Student: Which surface of the target does this minibinder cover?

Tutor: It covers the last strand and neighbouring loops of a putative Zn-binding protein involved in type VI secretion, from Hydromonas duriensis. All structures and binding outcomes here are computed, not measured.

Student: The target sequence is: MSYPVARLGDTSDHGGKIITASPTFNVGDVPVARIGDILDCTEHGQNPIVSSLVPQSQTMGQALAHVGSKTACGATITTGCETFKIG

The starting binder is: MVKYRIEFHFENTVIDLEVEGMPEKAKKELLNFFKDLKQFLKENGLLKKLKRVEVEVEEEEDEEIEKVVEEIINYVKSLQ

Predicted structure:
Amino acid sequence: MSYPVARLGDTSDHGGKIITASPTFNVGDVPVARIGDILDCTEHGQNPIVSSLVPQSQTMGQALAHVGSKTACGATITTGCETFKIG
Amino acid sequence: MVKYRIEFHFENTVIDLEVEGMPEKAKKELLNFFKDLKQFLKENGLLKKLKRVEVEVEEEEDEEIEKVVEEIINYVKSLQ
């Protein structure tokens, strides 16, 4: 299974959007989200992305976030880059 | 209309591309993928051993897209 890479501005099943991302790695000219980046959740406020199913795919030692990543508040990231997937 | 899928199977990671639509649009997305893949492999700092590459063509073939696909595959193989 492969999962679209999540990026700055992607959203979750709680709504909101990812508001922090890599300073150096872009996909499709949009900064890539990582474990530790912040979802500004509509329901629960700012909280970090905490899970990856592909922890070996990294940028500067931080695992990439992807569609299916969970946040601390229990949200699931639901949008990502459909042309660049990791698995 | 074209639909191409390329899967790079490394030892413990898969990098996967899917492009579809009008050939001109799909070619642009494929070239963007190539740029991003180069940066990913370089910045990740891990040049993992490539196990296999799978290419699927589900709609019409396009000669220009095939040439770009071959270029991407050759680039990845050259890093081994």
């Amino acid at each position: 299974m492969s999962y679209p890479v999540a990026r700055l501005g992607d959203t979750s099943d709680h709504g909101g959007k990812i508001i922090t991302a890599s300073p150096t790695f872009n996909v499709g000219d949009v900064p890539v989200a990582r474990i530790g980046d912040i979802l500004d959740c509509t329901e629960h406020g700012q909280n970090p992305i905490v899970s990856s199913l592909v922890p070996q795919s990294q940028t500067m030692g931080q695992a990439l976030a992807h569609v299916g990543s969970k946040t601390a508040c229990g949200a699931t990231i639901t949008t990502g880059c459909e042309t660049f997937k990791i698995g | 209309m074209v639909k191409y899928r390329i899967e790079f199977h490394f030892e413990n990671t898969v990098i996967d591309l899917e492009v579809e639509g009008m050939p001109e649009k799909a070619k642009k997305e494929l070239l963007n993928f190539f740029k991003d893949l180069k940066q990913f492999l370089k910045e990740n700092g891990l040049l993992k051993k490539l196990k296999r590459v799978e290419v699927e063509v589900e709609e019409e073939e396009d000669e220009e897209i095939e040439k770009v696909v071959e270029e991407i595959i050759n680039y990845v193989k050259s890093l081994q």

Binder Phe33, in the first helix, rests against target Phe84. Should I expect Phe33 to Leu to boost binding?

Tutor: Yes, a boost is predicted. Leu33 touches both Thr83 and Phe84 of the target, perhaps because a smaller hydrophobic side chain fits more comfortably. This mutant becomes the baseline, which later mutants build on and are compared with.

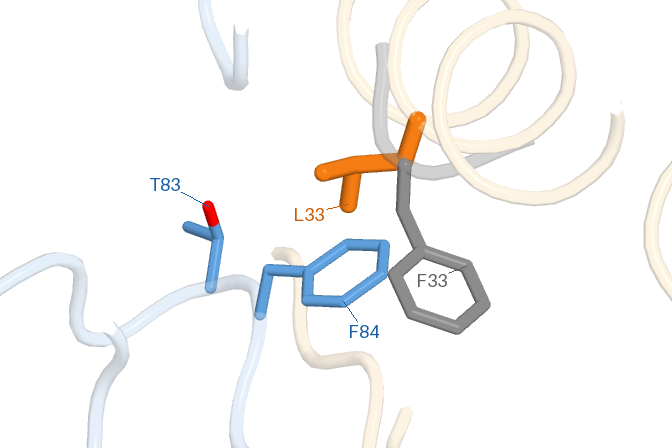
Phe33 to Leu beside target Thr83 and Phe84, with the old side chain gray, the new one orange and the target blue. Only one of the repeated predictions is pictured each time, with dashes for its possible hydrogen bonds; the discussion ignores those that don't recur across predictions.

Student: Binder Thr13, in the second strand, grazes target Val54, Gln56, Ser57 and Gly87. Does Thr13 to Tyr, together with Leu33 to Tyr, hurt binding?

Tutor: Yes, it hurts predicted binding. Tyr13 meets target Gln56, while Tyr33 adds Val27, Gly28 and Cys81 to leucine's partners. The ring may crowd that spot, though either mutation could be responsible.

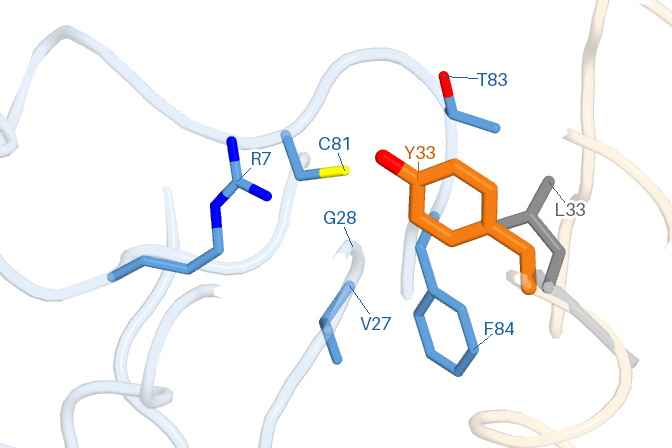
Leu33 to Tyr among target Val27, Gly28, Cys81, Thr83 and Phe84.

Student: Binder Phe40, on the helix, nestles among target Phe25, Ser57, Leu64 and Phe84. Will Phe40 to Arg let the binder engage more strongly?

Tutor: No, far less strongly in the model. The binder sits differently, and Arg40 only brushes target Thr83. The largely hydrophobic pocket probably cannot accommodate a charge.

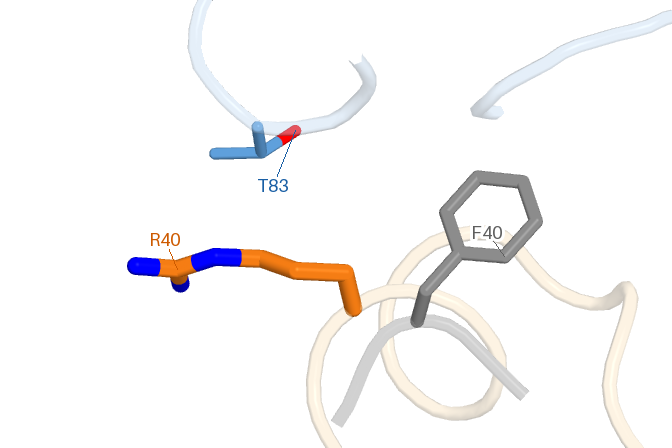
Phe40 to Arg near target Thr83, with the old binder laid onto the new pose.

Student: The binder's helical Asp36 touches target Val27 and Phe84 and hydrogen-bonds to the Gly28 backbone. Suppose Asp36 to Leu is introduced. What happens?

Tutor: Binding is expected to weaken greatly. Leu36 touches target Phe25 and Val27, but its side chain cannot hydrogen-bond, which may leave the target backbone without a partner. Binder Asn44 also loses its packing against target Gln58.

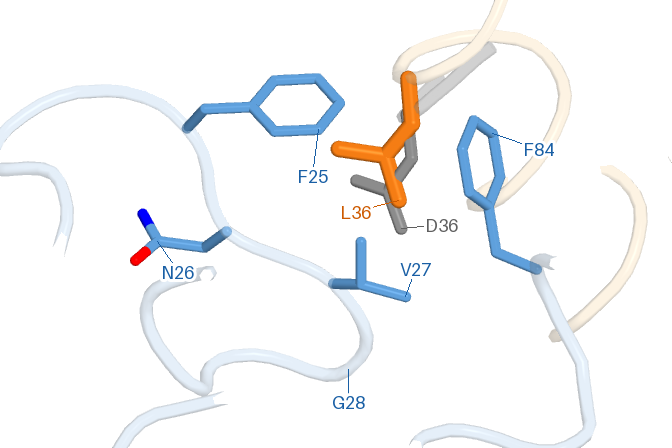
Asp36 to Leu beside target Phe25, Val27, Gly28 and Phe84.

Student: Binder Asn12, in a loop, bonds through its backbone to target Gln56. Gln39, on the helix, bonds to the target's Thr24 backbone and touches Phe25. Should I expect Asn12 to Asp with Gln39 to Asn to boost binding?

Tutor: No, expect no change. Asp12 keeps the backbone bond, and Asn39 still touches Phe25. The Thr24 bond disappears, so it seems dispensable.

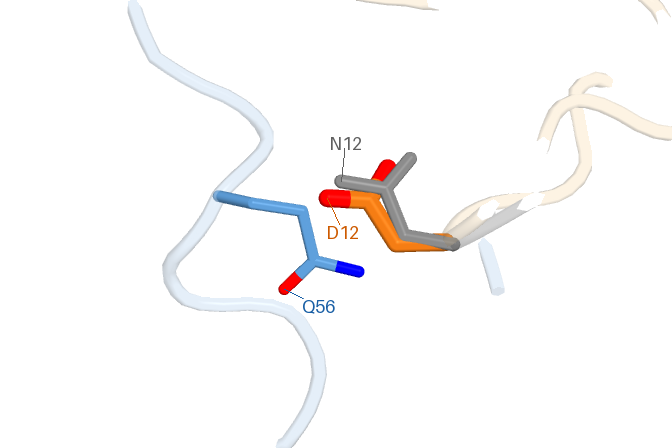
Asn12 to Asp beside target Gln56.

Student: Binder Leu33 lies against target Thr83 and Phe84, while Glu43, further along the helix, touches Thr59 and bonds to it and the Met60 backbone. Does Leu33 to Gln with Glu43 to Tyr hurt binding?

Tutor: Yes, predicted binding suffers. Gln33 bonds to the Thr83 backbone, and Tyr43 touches Met60, pairing backbones with it. Contacts with target Gln56 grow, but binder positions 33 and 40 both leave Phe84. Losing that hydrophobic cover or the Thr59 bond could explain the decline.

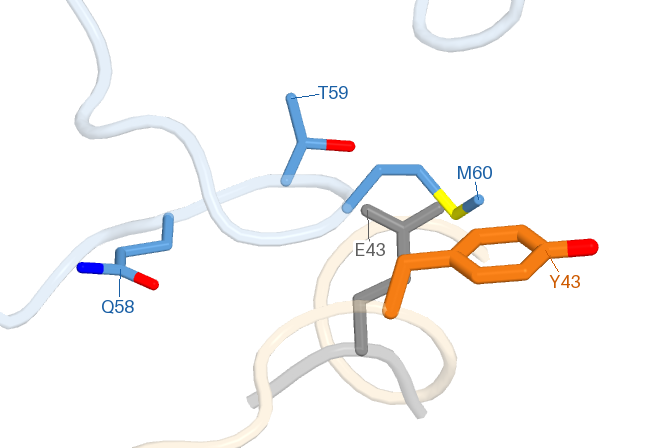
Glu43 to Tyr beside target Gln58, Thr59 and Met60.

Student: Leu17, on the binder's second strand, touches target Phe84. Will Leu17 to Ile let it engage more strongly?

Tutor: No, about as strongly, by prediction. Ile17 keeps that contact, as seems reasonable for a similarly sized hydrophobic residue.

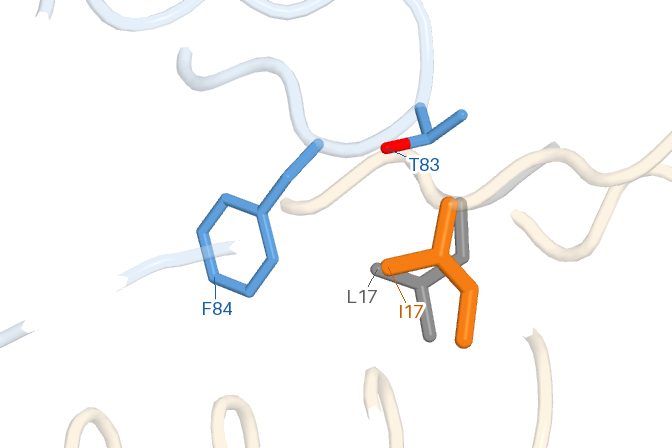
Leu17 to Ile beside target Thr83 and Phe84.

Student: Binder Ile15, on that strand, also touches target Phe84, and Phe40 occupies its pocket. Suppose Ile15 to Trp and Phe40 to Trp are introduced. What happens?

Tutor: Modelled binding weakens sharply. Both rings reach Phe84, and Trp40 bonds to the target's Gln58 backbone. However, binder Val14, Leu33 and Gln39 lose packing contacts, and Asp36 approaches the like-charged target Asp29. The combined bulk probably distorts the fit.

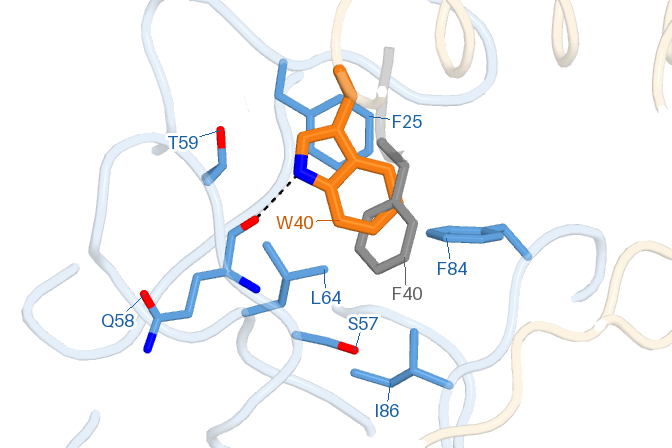
Phe40 to Trp among target Phe25, Gln58, Thr59, Leu64 and Phe84.

Student: Asn44, in a binder loop, leans on target Gln58 and bonds to its backbone. Should I expect Asn44 to Gln to boost binding?

Tutor: No, expect no change. The longer amide keeps the hydrogen bond and gives up the packing, which apparently matters little.

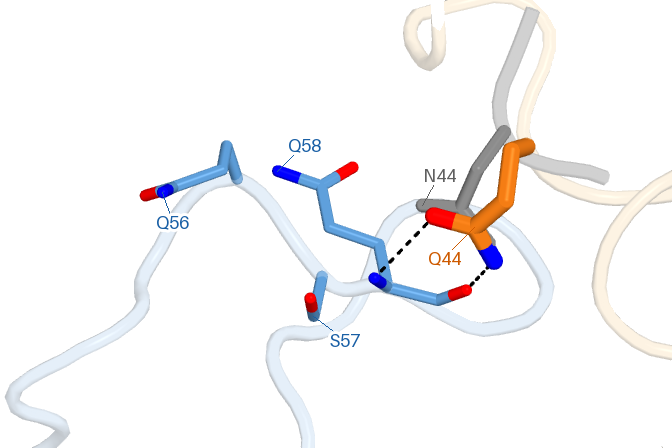
Asn44 to Gln beside target Gln56, Ser57 and Gln58.

Student: Binder Asn12 bonds to target Gln56, and strand residue Val14 touches target Gly87 and pairs backbones with it. Does Asn12 to Tyr with Val14 to Gln hurt binding?

Tutor: No, predicted binding is essentially unchanged. Tyr12 only skims the target, and binder Asp16 loses its packing against target Lys85. Gln14 preserves the Gly87 contacts, plausibly because backbone pairing accepts varied side chains.

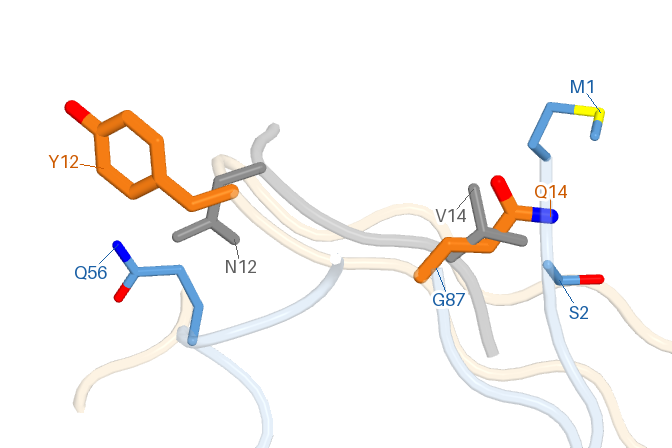
Val14 to Gln and Asn12 to Tyr near target Ser2, Gln56 and Gly87.

Student: Leu37, on the binder's helix, hardly reaches target Phe84. Will Leu37 to Ala let it engage more strongly?

Tutor: No, about as strongly in the model. Ala37 sits against Phe84 despite being smaller, so leucine's bulk appears unnecessary.

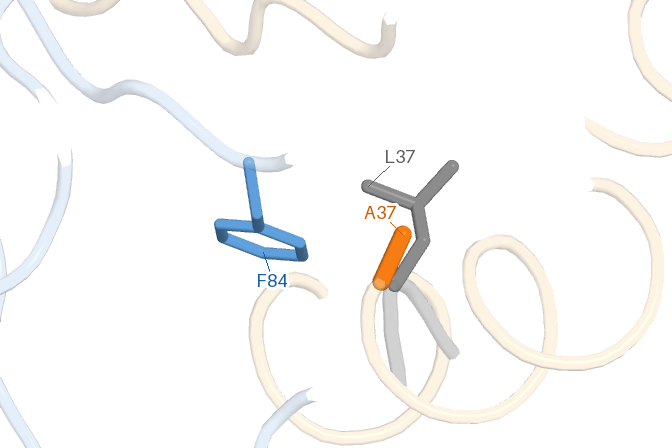
Leu37 to Ala beside target Phe84.

Student: Suppose that same lightly touching position takes Leu37 to Trp instead. What happens?

Tutor: Binding is predicted to weaken greatly. The binder cannot be placed reliably, so there are no new contacts to interpret. My inference is that the space holds alanine or leucine but not a large ring.

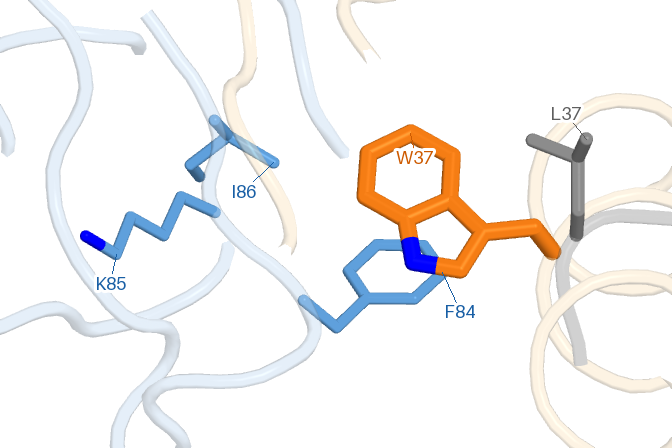
Leu37 to Trp, laid onto the earlier design's pose, near target Phe84, Lys85 and Ile86.

Student: Back at binder Leu17, against target Phe84, should I expect Leu17 to Met to boost binding?

Tutor: No, expect no change. Met17 touches Phe84 too, suggesting that various medium hydrophobic side chains serve here.

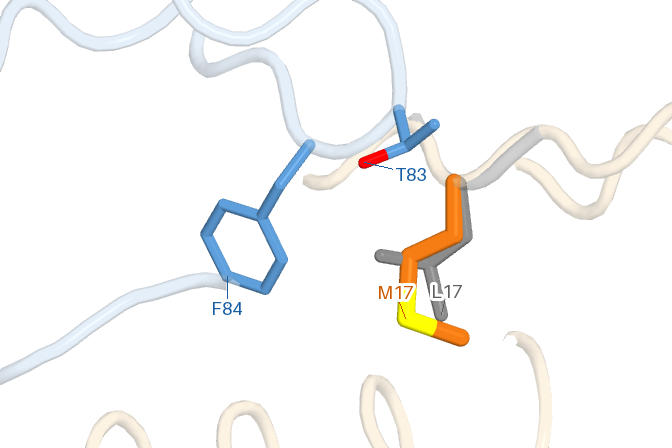
Leu17 to Met beside target Thr83 and Phe84.

Student: Asp16, on the binder's strand, bonds to target Ser2, touches Lys85 and pairs backbones with it. Asn32, on the helix, has no steady partner. Does Asp16 to Glu with Asn32 to Lys hurt binding?

Tutor: No, it is predicted to help. Glu16 trades the Ser2 bond for a salt bridge with Lys85, and Lys32 forms another with target Asp29. Charge pairing is the likely reason, though neither mutation can be credited alone. Both enter the baseline.

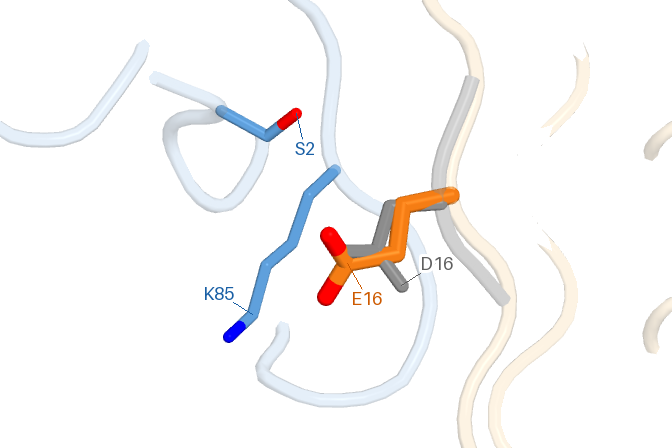
Asp16 to Glu beside target Ser2 and Lys85.

Student: Binder Thr13 now hydrogen-bonds to target Gln56. Will Thr13 to Gln let the binder engage more strongly?

Tutor: Yes, more strongly, by prediction. Gln13 lies against target Gln56 and Ser57, bonding to the former's backbone and to the latter. Its longer polar side chain probably reaches this loop better. Elsewhere, binder Glu43 gains contacts with target Thr24 and Met60, while Gln39 and Asn44 lose hydrogen bonds. Gln13 joins the baseline.

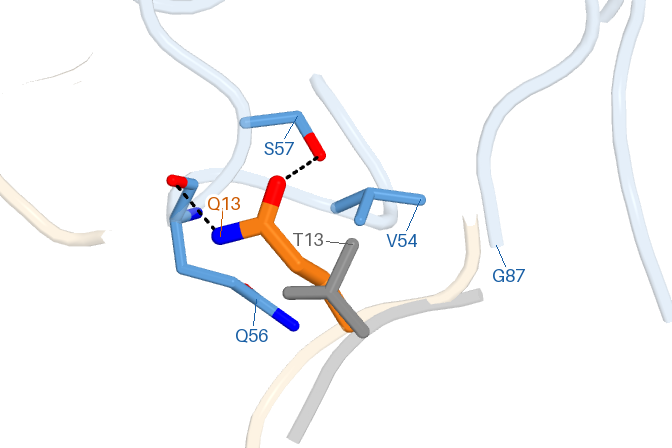
Thr13 to Gln among target Val54, Gln56, Ser57 and Gly87.

Student: Binder Val14 and Glu18 pair backbones with target Gly87 and Thr83, respectively. Suppose Val14 to Pro and Glu18 to Leu are introduced. What happens?

Tutor: Expect much weaker binding. Both pairings persist, but binder Gln13 loses target Gln56, and Glu43 its bond to target Thr24. Proline lacks a backbone NH and may strain the strand, although Leu18 could contribute.

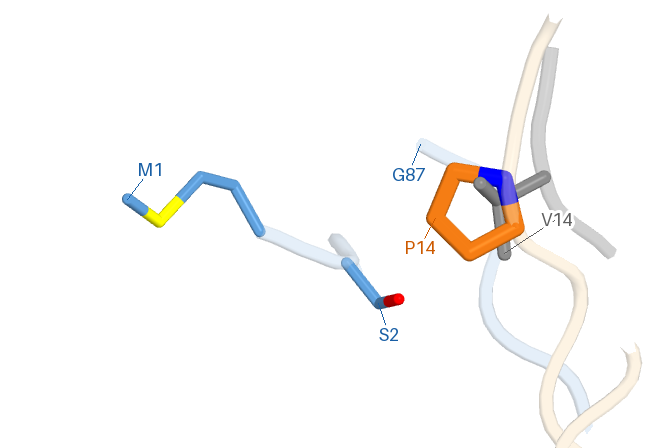
Val14 to Pro near target Met1, Ser2 and Gly87.

Student: Lys3, in the binder's first strand, makes no lasting target contact, while Val14 adjoins target Gly87. Should I expect Lys3 to Arg with Val14 to Asn to boost binding?

Tutor: No, expect no change. Arg3 stays uninvolved, Asn14 keeps the Gly87 contacts, and binder Glu16 gains a bond to target Ser2. Position 14 again seems to work through its backbone.

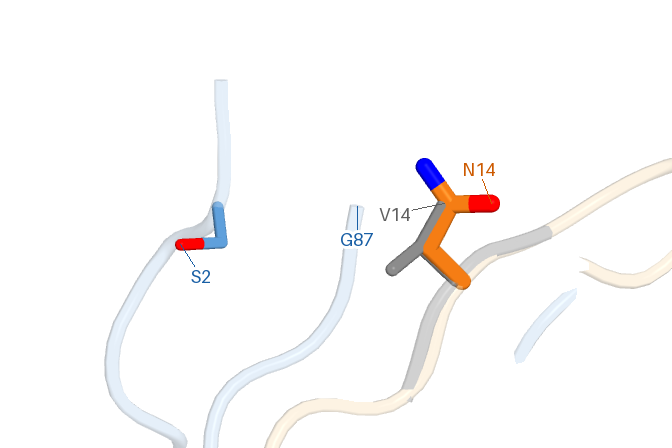
Val14 to Asn beside target Ser2 and Gly87.

Student: Binder Gln13 bonds to target Gln56 and Ser57, and Leu33 covers target Thr83 and Phe84. Does Gln13 to Leu with Leu33 to Arg hurt binding?

Tutor: Yes, it hurts modelled binding. Leu13 touches Gln56 without hydrogen bonds, Arg33 keeps leucine's partners and bonds to Thr83, and binder Glu43 loses contacts with target Thr24 and Met60. The missing bonds or the charge beside Phe84 may be responsible.

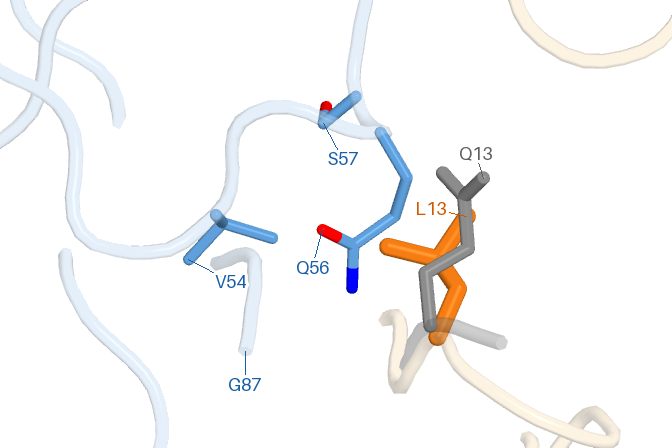
Gln13 to Leu among target Val54, Gln56, Ser57 and Gly87.

Student: Which design is best overall?

Tutor: The baseline carrying Phe33 to Leu, Asp16 to Glu, Asn32 to Lys and Thr13 to Gln. It is predicted to bind far better than the start, with a confidently modelled interface. Its sequence is: MVKYRIEFHFENQVIELEVEGMPEKAKKELLKLFKDLKQFLKENGLLKKLKRVEVEVEEEEDEEIEKVVEEIINYVKSLQ

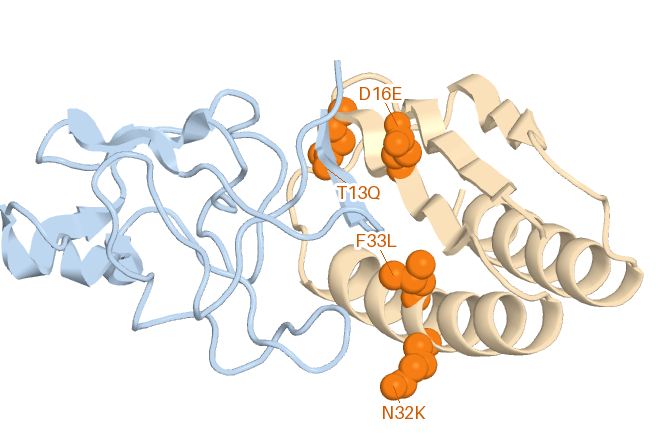
The final complex, with the target pale blue, the binder pale orange and side chains that differ from the start as orange spheres.

Student: So what does this target want from a binder?

Tutor: The predictions favor a strand whose positions 14, 16 and 18 pair with the target's backbone, and hydrophobic cover for target Phe84 from binder Ile15, a medium side chain at 17, and Leu33. On the helix, they favor Phe40 in the pocket by target Phe25 and Leu64, and Asp36 bonding to the target's Gly28 backbone.

Around that core, they favor binder Gln13 reaching target Gln56 and Ser57, and, taken together, Glu16 and Lys32 opposite target Lys85 and Asp29. Binder positions 12, 14, 39 and 44 tolerate some variation. The predictions argue against arginine at 40, leucine at 36 and tryptophan at 37. Less certainly, since these mutations come in pairs, they also disfavor tryptophans at 15 and 40, proline in the pairing strand, and polar or charged residues at 33.